# Antibody Fv substitutions against a Methanocorpusculum thioredoxin domain-containing protein

Target, a thioredoxin domain-containing protein from Methanocorpusculum (possibly one domain of it): MRIDSDLPAQPTEALPILALDEANFNTFTLQIPALVIDFFTDWCGSCRFFAEIFSDVSLEYPEIQFCICNTEENSRIAAELRIRAVPTLMFIKNGTVVKICNGALSKEEFREDLNSVFRT

Starting antibody Fv: VH: EVQLQQSGAELVKPGASVKLSCKASGYTFTSYSMHWVKQRPGRGLEWIGRIYPSNGNTKYNEKFKSKATLTVDKPSSTAYMQLSSLTSEDSAVYYCARKAGPYSTYLGYWGQGTTLTVSS VL: QAVVTQESALTTSPGETVTLTCRSSTGAVTESNFANWVQEKPDHLFTGLIGGTNKRVPGVPARFSGSLIGNKAALTITGAQTEDEAIYFCALLIDKVWVFGGGTKLTVL

Folding the sequences together gives this model.
Amino acid sequence: MRIDSDLPAQPTEALPILALDEANFNTFTLQIPALVIDFFTDWCGSCRFFAEIFSDVSLEYPEIQFCICNTEENSRIAAELRIRAVPTLMFIKNGTVVKICNGALSKEEFREDLNSVFRT
Amino acid sequence: EVQLQQSGAELVKPGASVKLSCKASGYTFTSYSMHWVKQRPGRGLEWIGRIYPSNGNTKYNEKFKSKATLTVDKPSSTAYMQLSSLTSEDSAVYYCARKAGPYSTYLGYWGQGTTLTVSS
Amino acid sequence: QAVVTQESALTTSPGETVTLTCRSSTGAVTESNFANWVQEKPDHLFTGLIGGTNKRVPGVPARFSGSLIGNKAALTITGAQTEDEAIYFCALLIDKVWVFGGGTKLTVL
């Protein structure tokens, strides 16, 4: 069975996960048309579990820039955006926040949200 | 290639202060916290604290809060640790270290260490 | 103040499996302690091996694995080699502070 000679040209490199901080947050969130942010901290067990899901799912959506923001290192951003729990997932479409999810999502729940926000 | 190049050995007298440096190369300095670790012979390692270079945000082990001050110079990609009111208990090898990746919880890159000797 | 305890020394032979452990004075070690394992070889050569309990640092040989066993973090070397003779430190995140153990000297004879 041949499955590889007629594959569509894909980006041969998935976009690397982009670390957002106080210096680049506004620039990237306003300029990138499809973006999802995982707000996390190093000490959060549920953030660790979700980080694996976030990273795995990012490979399925090459058109979306997957971003992370450490709220302990970027406390001003967390305060300004009223991030009160981690993990928190923020979906940004054309510079506008369109969805916020508090708490870790299952892989299936995360796919459903990405499809709803970015693929409809 | 990530490299952390630390300043040379220091011989100082009790009661003095010293400023140790860690020059980073091979990555975007402002995107990763710089950690500092103390090693005394036969006493293992002690985490001192970390600084996020983009905004200067620090977190300290309470044991070191009155001993160590962490700063950075962004143009030179250099992190500093000042140790004050030195005693013989401060004689140690001091390392700077960086996380392996943005989601990582472990220190993957280490400097070569700076030996500090406090002697009367 | 939290104390992290490791075996002070262990001896093994090439080809054998050896397990180093890491205990917390504050209770059972869990995934929330993000156990780290770091190898020190002569002249202060530090190499990160394992982070987040069981995540191997890229480039680290597959014979190194991390786990939780009982109430401790564990580093297992399956098929130890002579170059694995080193000091191994664990670190646990406890109350938002990284706490290192005293290190285990592994001798491979």
């Amino acid at each position: 069975m041949r499955i590889d000679s007629d594959l569509p040209a894909q980006p041969t490199e998935a976009l690397p996960i982009l670390a957002l901080d106080e210096a680049n947050f506004n620039t990237f969130t306003l300029q990138i048309p499809a973006l999802v942010i995982d707000f996390f901290t190093d000490w959060c067990g549920s953030c660790r579990f979700f980080a694996e899901i976030f990273s795995d799912v990012s490979l399925e959506y090459p058109e979306i820039q997957f971003c992370i923001c450490n709220t302990e290192e970027n406390s001003r951003i967390a305060a300004e955006l009223r991030i009160r729990a981690v993990p928190t997932l923020m979906f940004i479409k054309n510079g506008t926040v369109v969805k916020i999810c508090n708490g870790a999502l299952s892989k299936e729940e995360f796919r459903e949200d990405l499809n709803s926000v970015f693929r409809t | 290639e990530v490299q952390l190049q630390q300043s040379g050995a220091e011989l100082v007298k009790p009661g003095a202060s010293v400023k140790l440096s860690c020059k980073a190369s091979g990555y975007t300095f402002t995107s990763y916290s710089m950690h500092w670790v103390k090693q005394r012979p036969g006493r293992g390692l002690e985490w001192i604290g970390r600084i996020y270079p983009s905004n200067g945000n620090t977190k300290y082990n309470e044991k070191f809060k009155s001993k160590a001050t962490l700063t950075v110079d962004k143009p030179s990609s250099t992190a500093y640790m000042q140790l004050s009111s030195l005693t013989s208990e401060d004689s140690a090898v001091y390392y700077c270290a960086r996380k392996a990746g943005p989601y990582s919880t472990y220190l993957g890159y280490w400097g070569q260490g700076t030996t500090l000797t406090v002697s009367s | 103040q939290a104390v992290v305890t490791q075996e002070s020394a262990l001896t093994t032979s090439p080809g054998e499996t050896v397990t180093l452990t890491c205990r917390s004075s504050t209770g059972a070690v869990t995934e929330s302690n993000f156990a780290n394992w770091v190898q020190e070889k002569p002249d202060h050569l530090f190499t990160g091996l394992i982070g987040g309990t069981n995540k191997r640092v890229p480039g680290v040989p597959a014979r190194f694995s991390g786990s939780l066993i009982g109430n401790k973090a564990a580093l297992t070397i399956t098929g130890a080699q002579t170059e694995d003779e080193a000091i191994y430190f664990c670190a646990l995140l406890i109350d938002k502070v990284w706490v290192f153990g005293g290190g285990t000297k592994l001798t491979v004879l």

Antibody residues carry H: or L: for the heavy or light chain and are numbered sequentially along each chain; unprefixed residues belong to the target. All structures and binding effects here are computed by a model, and none is measured.

The site spans acidic loops bearing Asp21, Glu22, Glu72 and Glu73, which face CDR-H2, and a loop bearing Asp42 and Trp43. CDR-H3 reaches the strand residues Asp38, Phe40 and Ile68, beside the helical Ala51 and Phe54. The light chain meets Trp43 and, on the helix, Arg48 and Glu52. Each mutant is built on and compared with the working design, the best so far.

## H:K99D/L:E31D

This pair is predicted to be severely damaging. In the starting design, H:Lys99 in CDR-H3 forms a salt bridge with Asp42, and L:Glu31 in CDR-L1 forms one with Arg48. The mutant cannot be placed reliably on the target. Facing Asp42 with another acid is the likelier problem, though the shorter L:Asp31 may also fall short of Arg48. Neither substitution is kept.

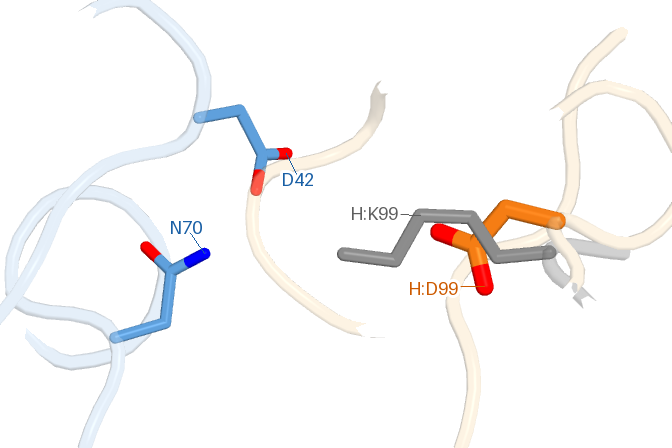
H:K99D near Asp42 and Asn70, overlaid on the earlier pose, with the old side chain gray, the new one orange and target residues blue. Dashes in these pictures mark polar contacts in a single prediction; the description keeps to bonds found in a majority of the models.

## H:T30R/H:K59R/L:K96R

Computed binding goes up, and this mutant becomes the working design. H:Thr30 in CDR-H1 only grazes Asp21, whereas arginine has the length and charge to form a salt bridge with it. H:Arg59 in CDR-H2 retains the bridge to Glu72, and L:Arg96 in CDR-L3 still rests against Trp43. Nearby, H:Tyr52 loses its hydrogen bond to Asp21 and meets Asn74, while H:Asn57 bonds to the Glu73 backbone. The new ion pair is a plausible contributor, but its share is not isolated.

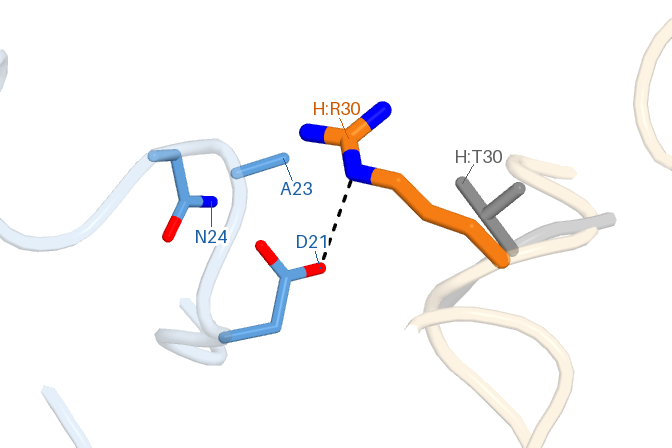
H:T30R with Asp21, Ala23 and Asn24.

## H:P102Y/L:T53D

The mutant scores below the working design and is dropped. H:Pro102 in CDR-H3 lies against Ile68, and tyrosine extends that contact to Ala19. In CDR-L2, L:Asp53 sits closer against Arg48 than threonine does, without forming a salt bridge. However, H:Tyr103 loses contact with Phe54, suggesting that the added touches come at the expense of how CDR-H3 is seated.

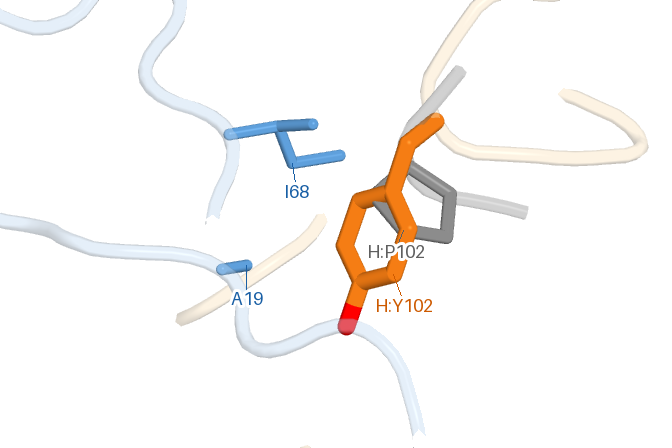
H:P102Y with Ala19 and Ile68.

## H:R50H/H:N55L

Predicted affinity is much lower, so both CDR-H2 substitutions are discarded. H:Asn55 hydrogen-bonds to Glu22 and the Glu73 backbone, which a leucine side chain cannot do. H:Arg50 makes only marginal contact with Glu72 and Glu73, but mostly neutral histidine would weaken any attraction to them. No dependable model of the complex emerges.

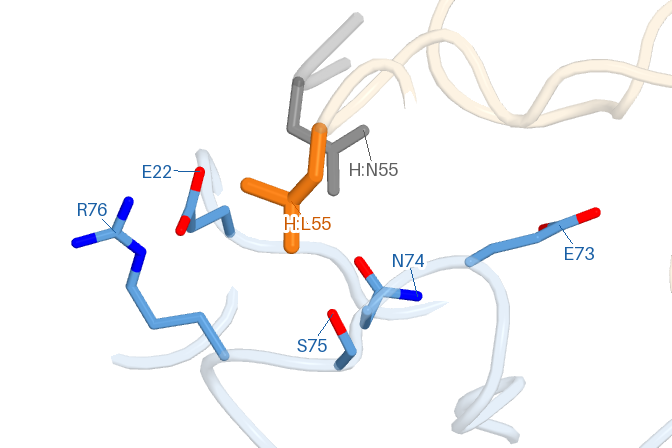
H:N55L with Glu22, Glu73, Asn74 and Ser75.

## H:S31T/H:G101S

These substitutions are predicted to be advantageous, and both are carried forward. In CDR-H1, threonine's extra methyl group accompanies a shift from brushing Asp21 to packing against it. H:Arg30 also settles against Asp21, and H:Pro102 reaches Ala19. Neither glycine nor serine at H:101 contacts the target consistently, so any effect there is probably indirect, perhaps a stiffening of CDR-H3.

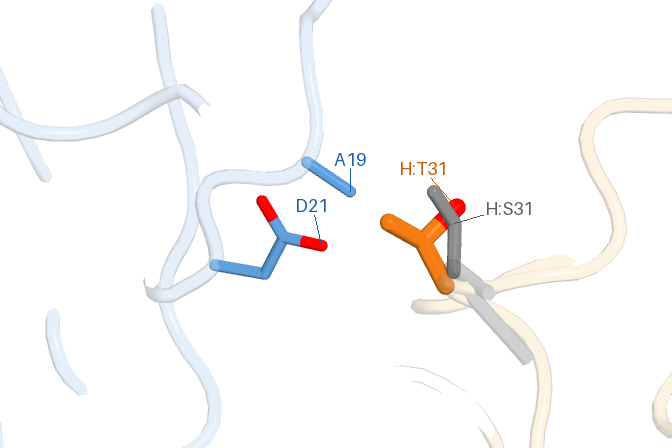
H:S31T with Ala19 and Asp21.

## L:K55V/L:L93Y

Computed binding goes down sharply, and the working design stands. Valine at L:55 in CDR-L2 gives up the salt bridge to Glu52, leaving only a faint contact with Arg48. In CDR-L3, L:Tyr93 lies on Trp43 as leucine does, but its surroundings rearrange. H:Arg59 and L:Arg96 leave Trp43, H:Thr105 and L:Trp98 move onto it, and L:Arg96 pairs with Glu72. These new contacts apparently fail to make up for those lost.

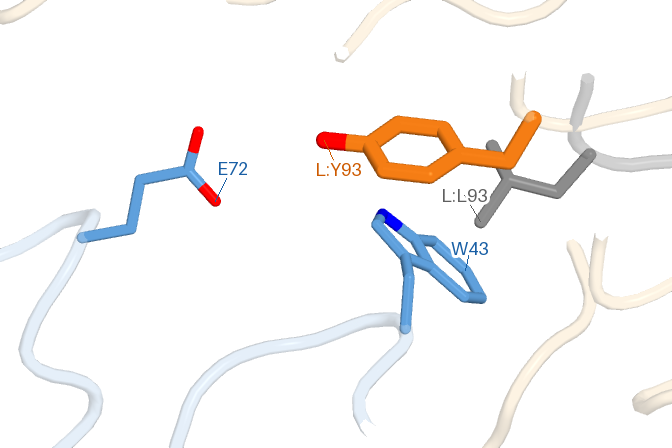
L:L93Y with Trp43 and Glu72.

## H:R59Y/H:K99T

This mutant scores far below the working design and is set aside. H:Arg59 bridges to Glu72 and leans on Trp43, while H:Lys99 pairs with Asp42. Both replacements are neutral, and the binding mode becomes uncertain. The acidic surface probably needs positive charge at one or both positions.

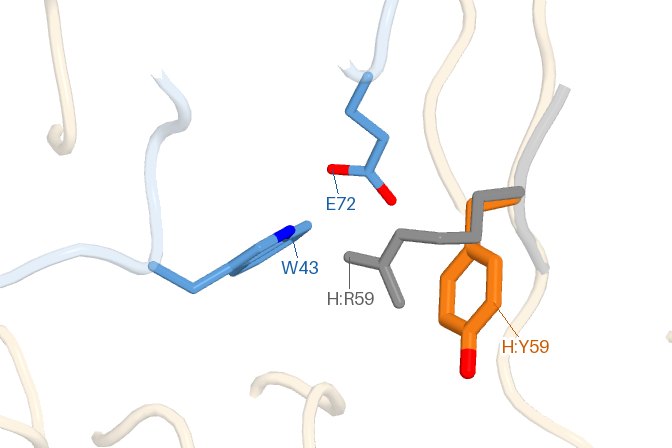
H:R59Y near Trp43 and Glu72, overlaid on the earlier pose.

## H:R30K/H:R50Y/H:Y103M

The combination is predicted to be highly damaging and is not retained. H:Tyr103 fits among Phe40, Ala51, Phe54 and Ile68 and hydrogen-bonds to Asp38; methionine offers neither its ring nor its hydroxyl. H:Lys30 preserves the charge facing Asp21, whereas H:Tyr50 removes one near Glu72 and Glu73. With no trustworthy pose, the loss of H:Tyr103 is only the leading suspect.

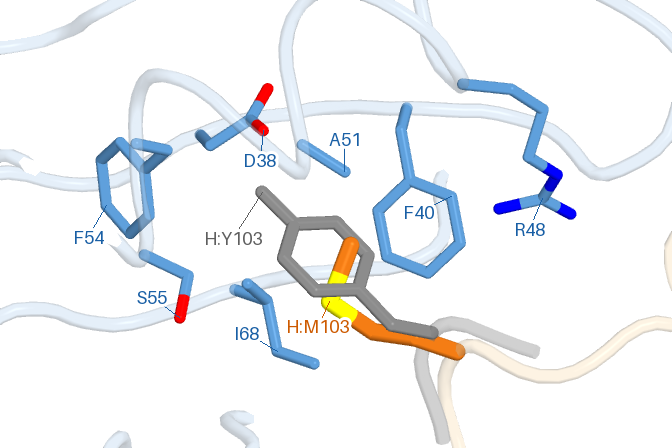
H:Y103M with Asp38, Phe40, Ala51, Phe54 and Ile68.

## H:Y103R/H:S104R/L:K55V

Predicted affinity is lower, and the working design is unchanged. H:Arg103 turns the hydrogen bond to Asp38 into a salt bridge and still lies along Phe40, Ala51 and Ile68, but misses Phe54. H:Arg104 merely skims Glu52, which loses its partner L:Lys55. Contacts around Asp21 also shift, with H:Ser54 losing its hydrogen bond. Arginine seems able to imitate part of tyrosine's role, with a long stem and a polar tip.

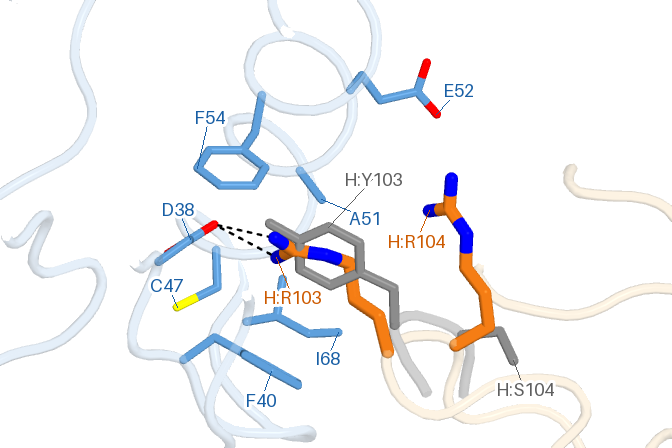
H:Y103R/H:S104R with Asp38, Phe40, Ala51, Glu52, Phe54 and Ile68.

## H:Y103I/L:R96I

Computed binding goes down steeply, so neither isoleucine is adopted. The short, branched H:Ile103 cannot hydrogen-bond to Asp38 and would probably underfill the pocket. L:Ile96 replaces the long arginine that lies on Trp43. The model finds no convincing placement, leaving their separate effects unresolved.

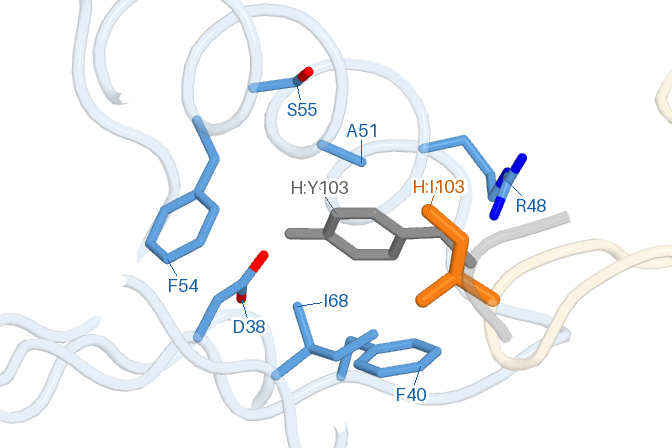
H:Y103I with Asp38, Phe40, Ala51, Phe54 and Ile68.

## H:R50P/H:Y52I/L:F34W

The mutant scores well below the working design, by a large margin, and is abandoned. H:Pro50 makes no lasting contact and may distort the base of CDR-H2. H:Ile52 touches Glu72 and Glu73 but gives up tyrosine's packing and hydrogen bond at Asn74. H:Ser54 leaves Asp21 for the Glu73 backbone, displacing or replacing H:Asn57 there. In CDR-L1, L:Phe34 contacts Trp43 and Arg48, whereas the larger tryptophan trades Trp43 for Phe49. Either chain could account for the loss.

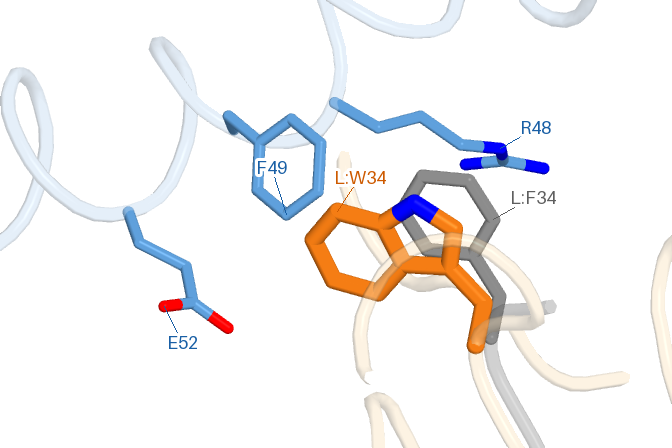
L:F34W with Arg48, Phe49 and Glu52, the earlier binder overlaid on the new pose.

## H:R30M/H:P102I

Predicted affinity is far lower, and the pair is rejected. Methionine cannot reproduce H:Arg30's salt bridge to Asp21. Isoleucine is hydrophobic enough for Ala19 and Ile68, which H:Pro102 touches, but lacks proline's backbone constraint. The complex is too uncertain to show which matters more.

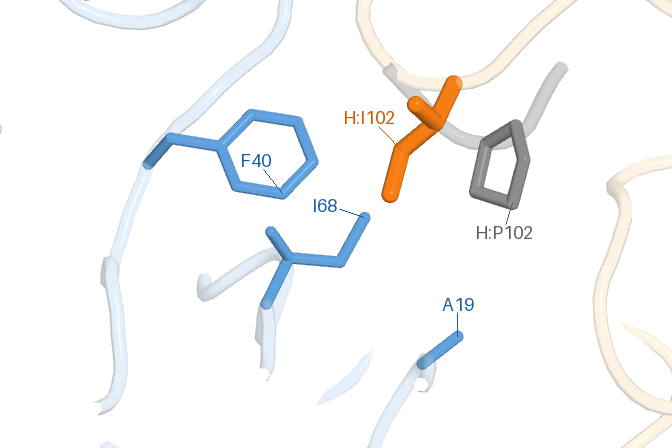
H:P102I near Ala19, Phe40 and Ile68, overlaid on the earlier pose.

## H:Y52F/H:T105S

This mutant scores above the working design and replaces it. H:Phe52 lacks tyrosine's hydrogen bond to Asn74, but keeps its ring against Glu73 and Asn74 and also reaches Asp21, as H:Thr31 slips away from that residue. H:Ser105 in CDR-H3 touches Asp42, as threonine does. The hydroxyl at H:52 appears dispensable, although the contacts do not clearly explain the gain.

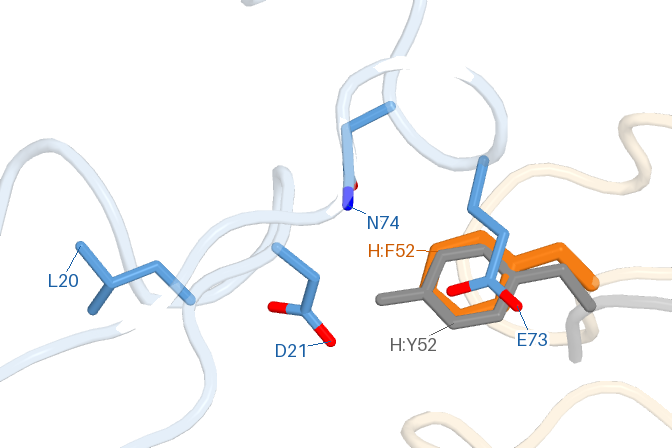
H:Y52F with Asp21, Glu73 and Asn74.

## H:S33I/L:G52L

Computed binding goes down heavily, and both substitutions are left behind. H:Ser33 in CDR-H1 hydrogen-bonds to Glu73, whereas isoleucine only presses a nonpolar group against the acid. L:Leu52 in CDR-L2 keeps glycine's backbone hydrogen bond to Arg48 and adds packing there. H:Asn57 loses its bond to the Glu73 backbone. Poorer polar pairing around Glu73 is a reasonable explanation, though leucine may also strain its loop.

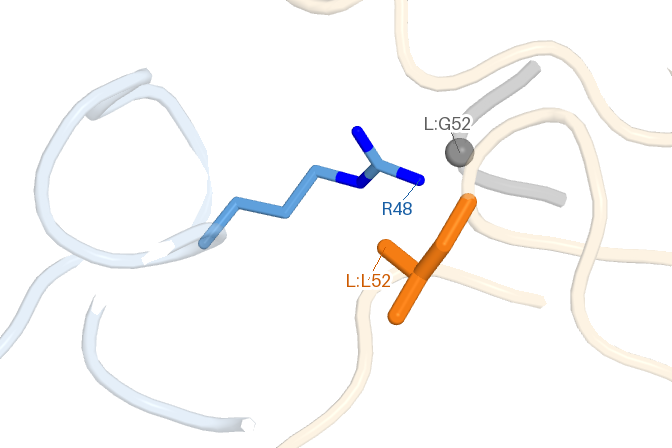
L:G52L with Arg48.

## H:S104R/H:S105G

The pair is predicted to be tolerated, with essentially no change, and is not carried forward. H:Ser104 barely reaches Asp42, while arginine forms a salt bridge with Glu52. H:Gly105 surrenders most of serine's contact with Asp42. The effects may cancel, or the bridge may add little because L:Lys55 already pairs with Glu52 in the working design.

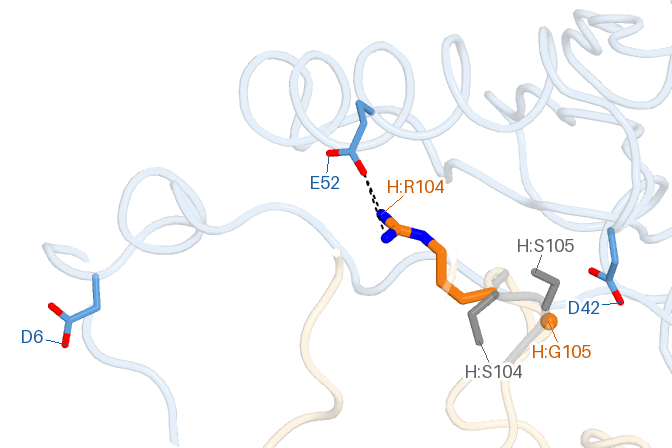
H:S104R/H:S105G with Asp6, Asp42 and Glu52.

## The final design and the target's preferences

The best design carries H:T30R/H:S31T/H:Y52F/H:K59R/H:G101S/H:T105S/L:K96R. It scores far above the starting Fv, with a confidently modelled interface.

Final sequence: VH: EVQLQQSGAELVKPGASVKLSCKASGYTFRTYSMHWVKQRPGRGLEWIGRIFPSNGNTRYNEKFKSKATLTVDKPSSTAYMQLSSLTSEDSAVYYCARKASPYSSYLGYWGQGTTLTVSS VL: QAVVTQESALTTSPGETVTLTCRSSTGAVTESNFANWVQEKPDHLFTGLIGGTNKRVPGVPARFSGSLIGNKAALTITGAQTEDEAIYFCALLIDRVWVFGGGTKLTVL

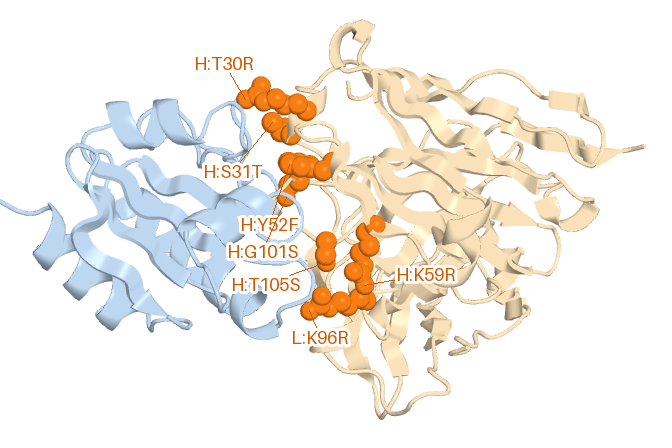
The final complex, with the target pale blue, the binder pale orange and side chains that differ from the start as orange spheres.

Because substitutions come in groups, preferences at single positions are inferences. The predictions favor basic side chains facing the target's acids: H:Arg30 at Asp21, H:Arg50 and H:Arg59 at Glu72, H:Lys99 at Asp42 and Glu73, and L:Lys55 at Glu52. Small polar residues complete this network, with H:Ser33, H:Asn55 and H:Asn57 bonding to the Glu73 loop and H:Ser54 to Asp21. Arg48 takes an acidic partner, L:Glu31.

The pocket formed by Phe40, Ala51, Phe54 and Ile68 favors H:Tyr103, whose ring fills it while bonding to Asp38. Proline suits the adjacent H:102, and phenylalanine suits H:52. L:Phe34, L:Leu93 and L:Arg96 cover Trp43.

The predictions argue against removing or reversing the established charges, replacing hydrogen-bonding side chains near Glu73 with aliphatic ones, and enlarging the residues around Trp43. Additional contacts alone do not ensure higher predicted affinity; the favored mutants make modest changes that leave the existing salt bridges and H:Tyr103 in place.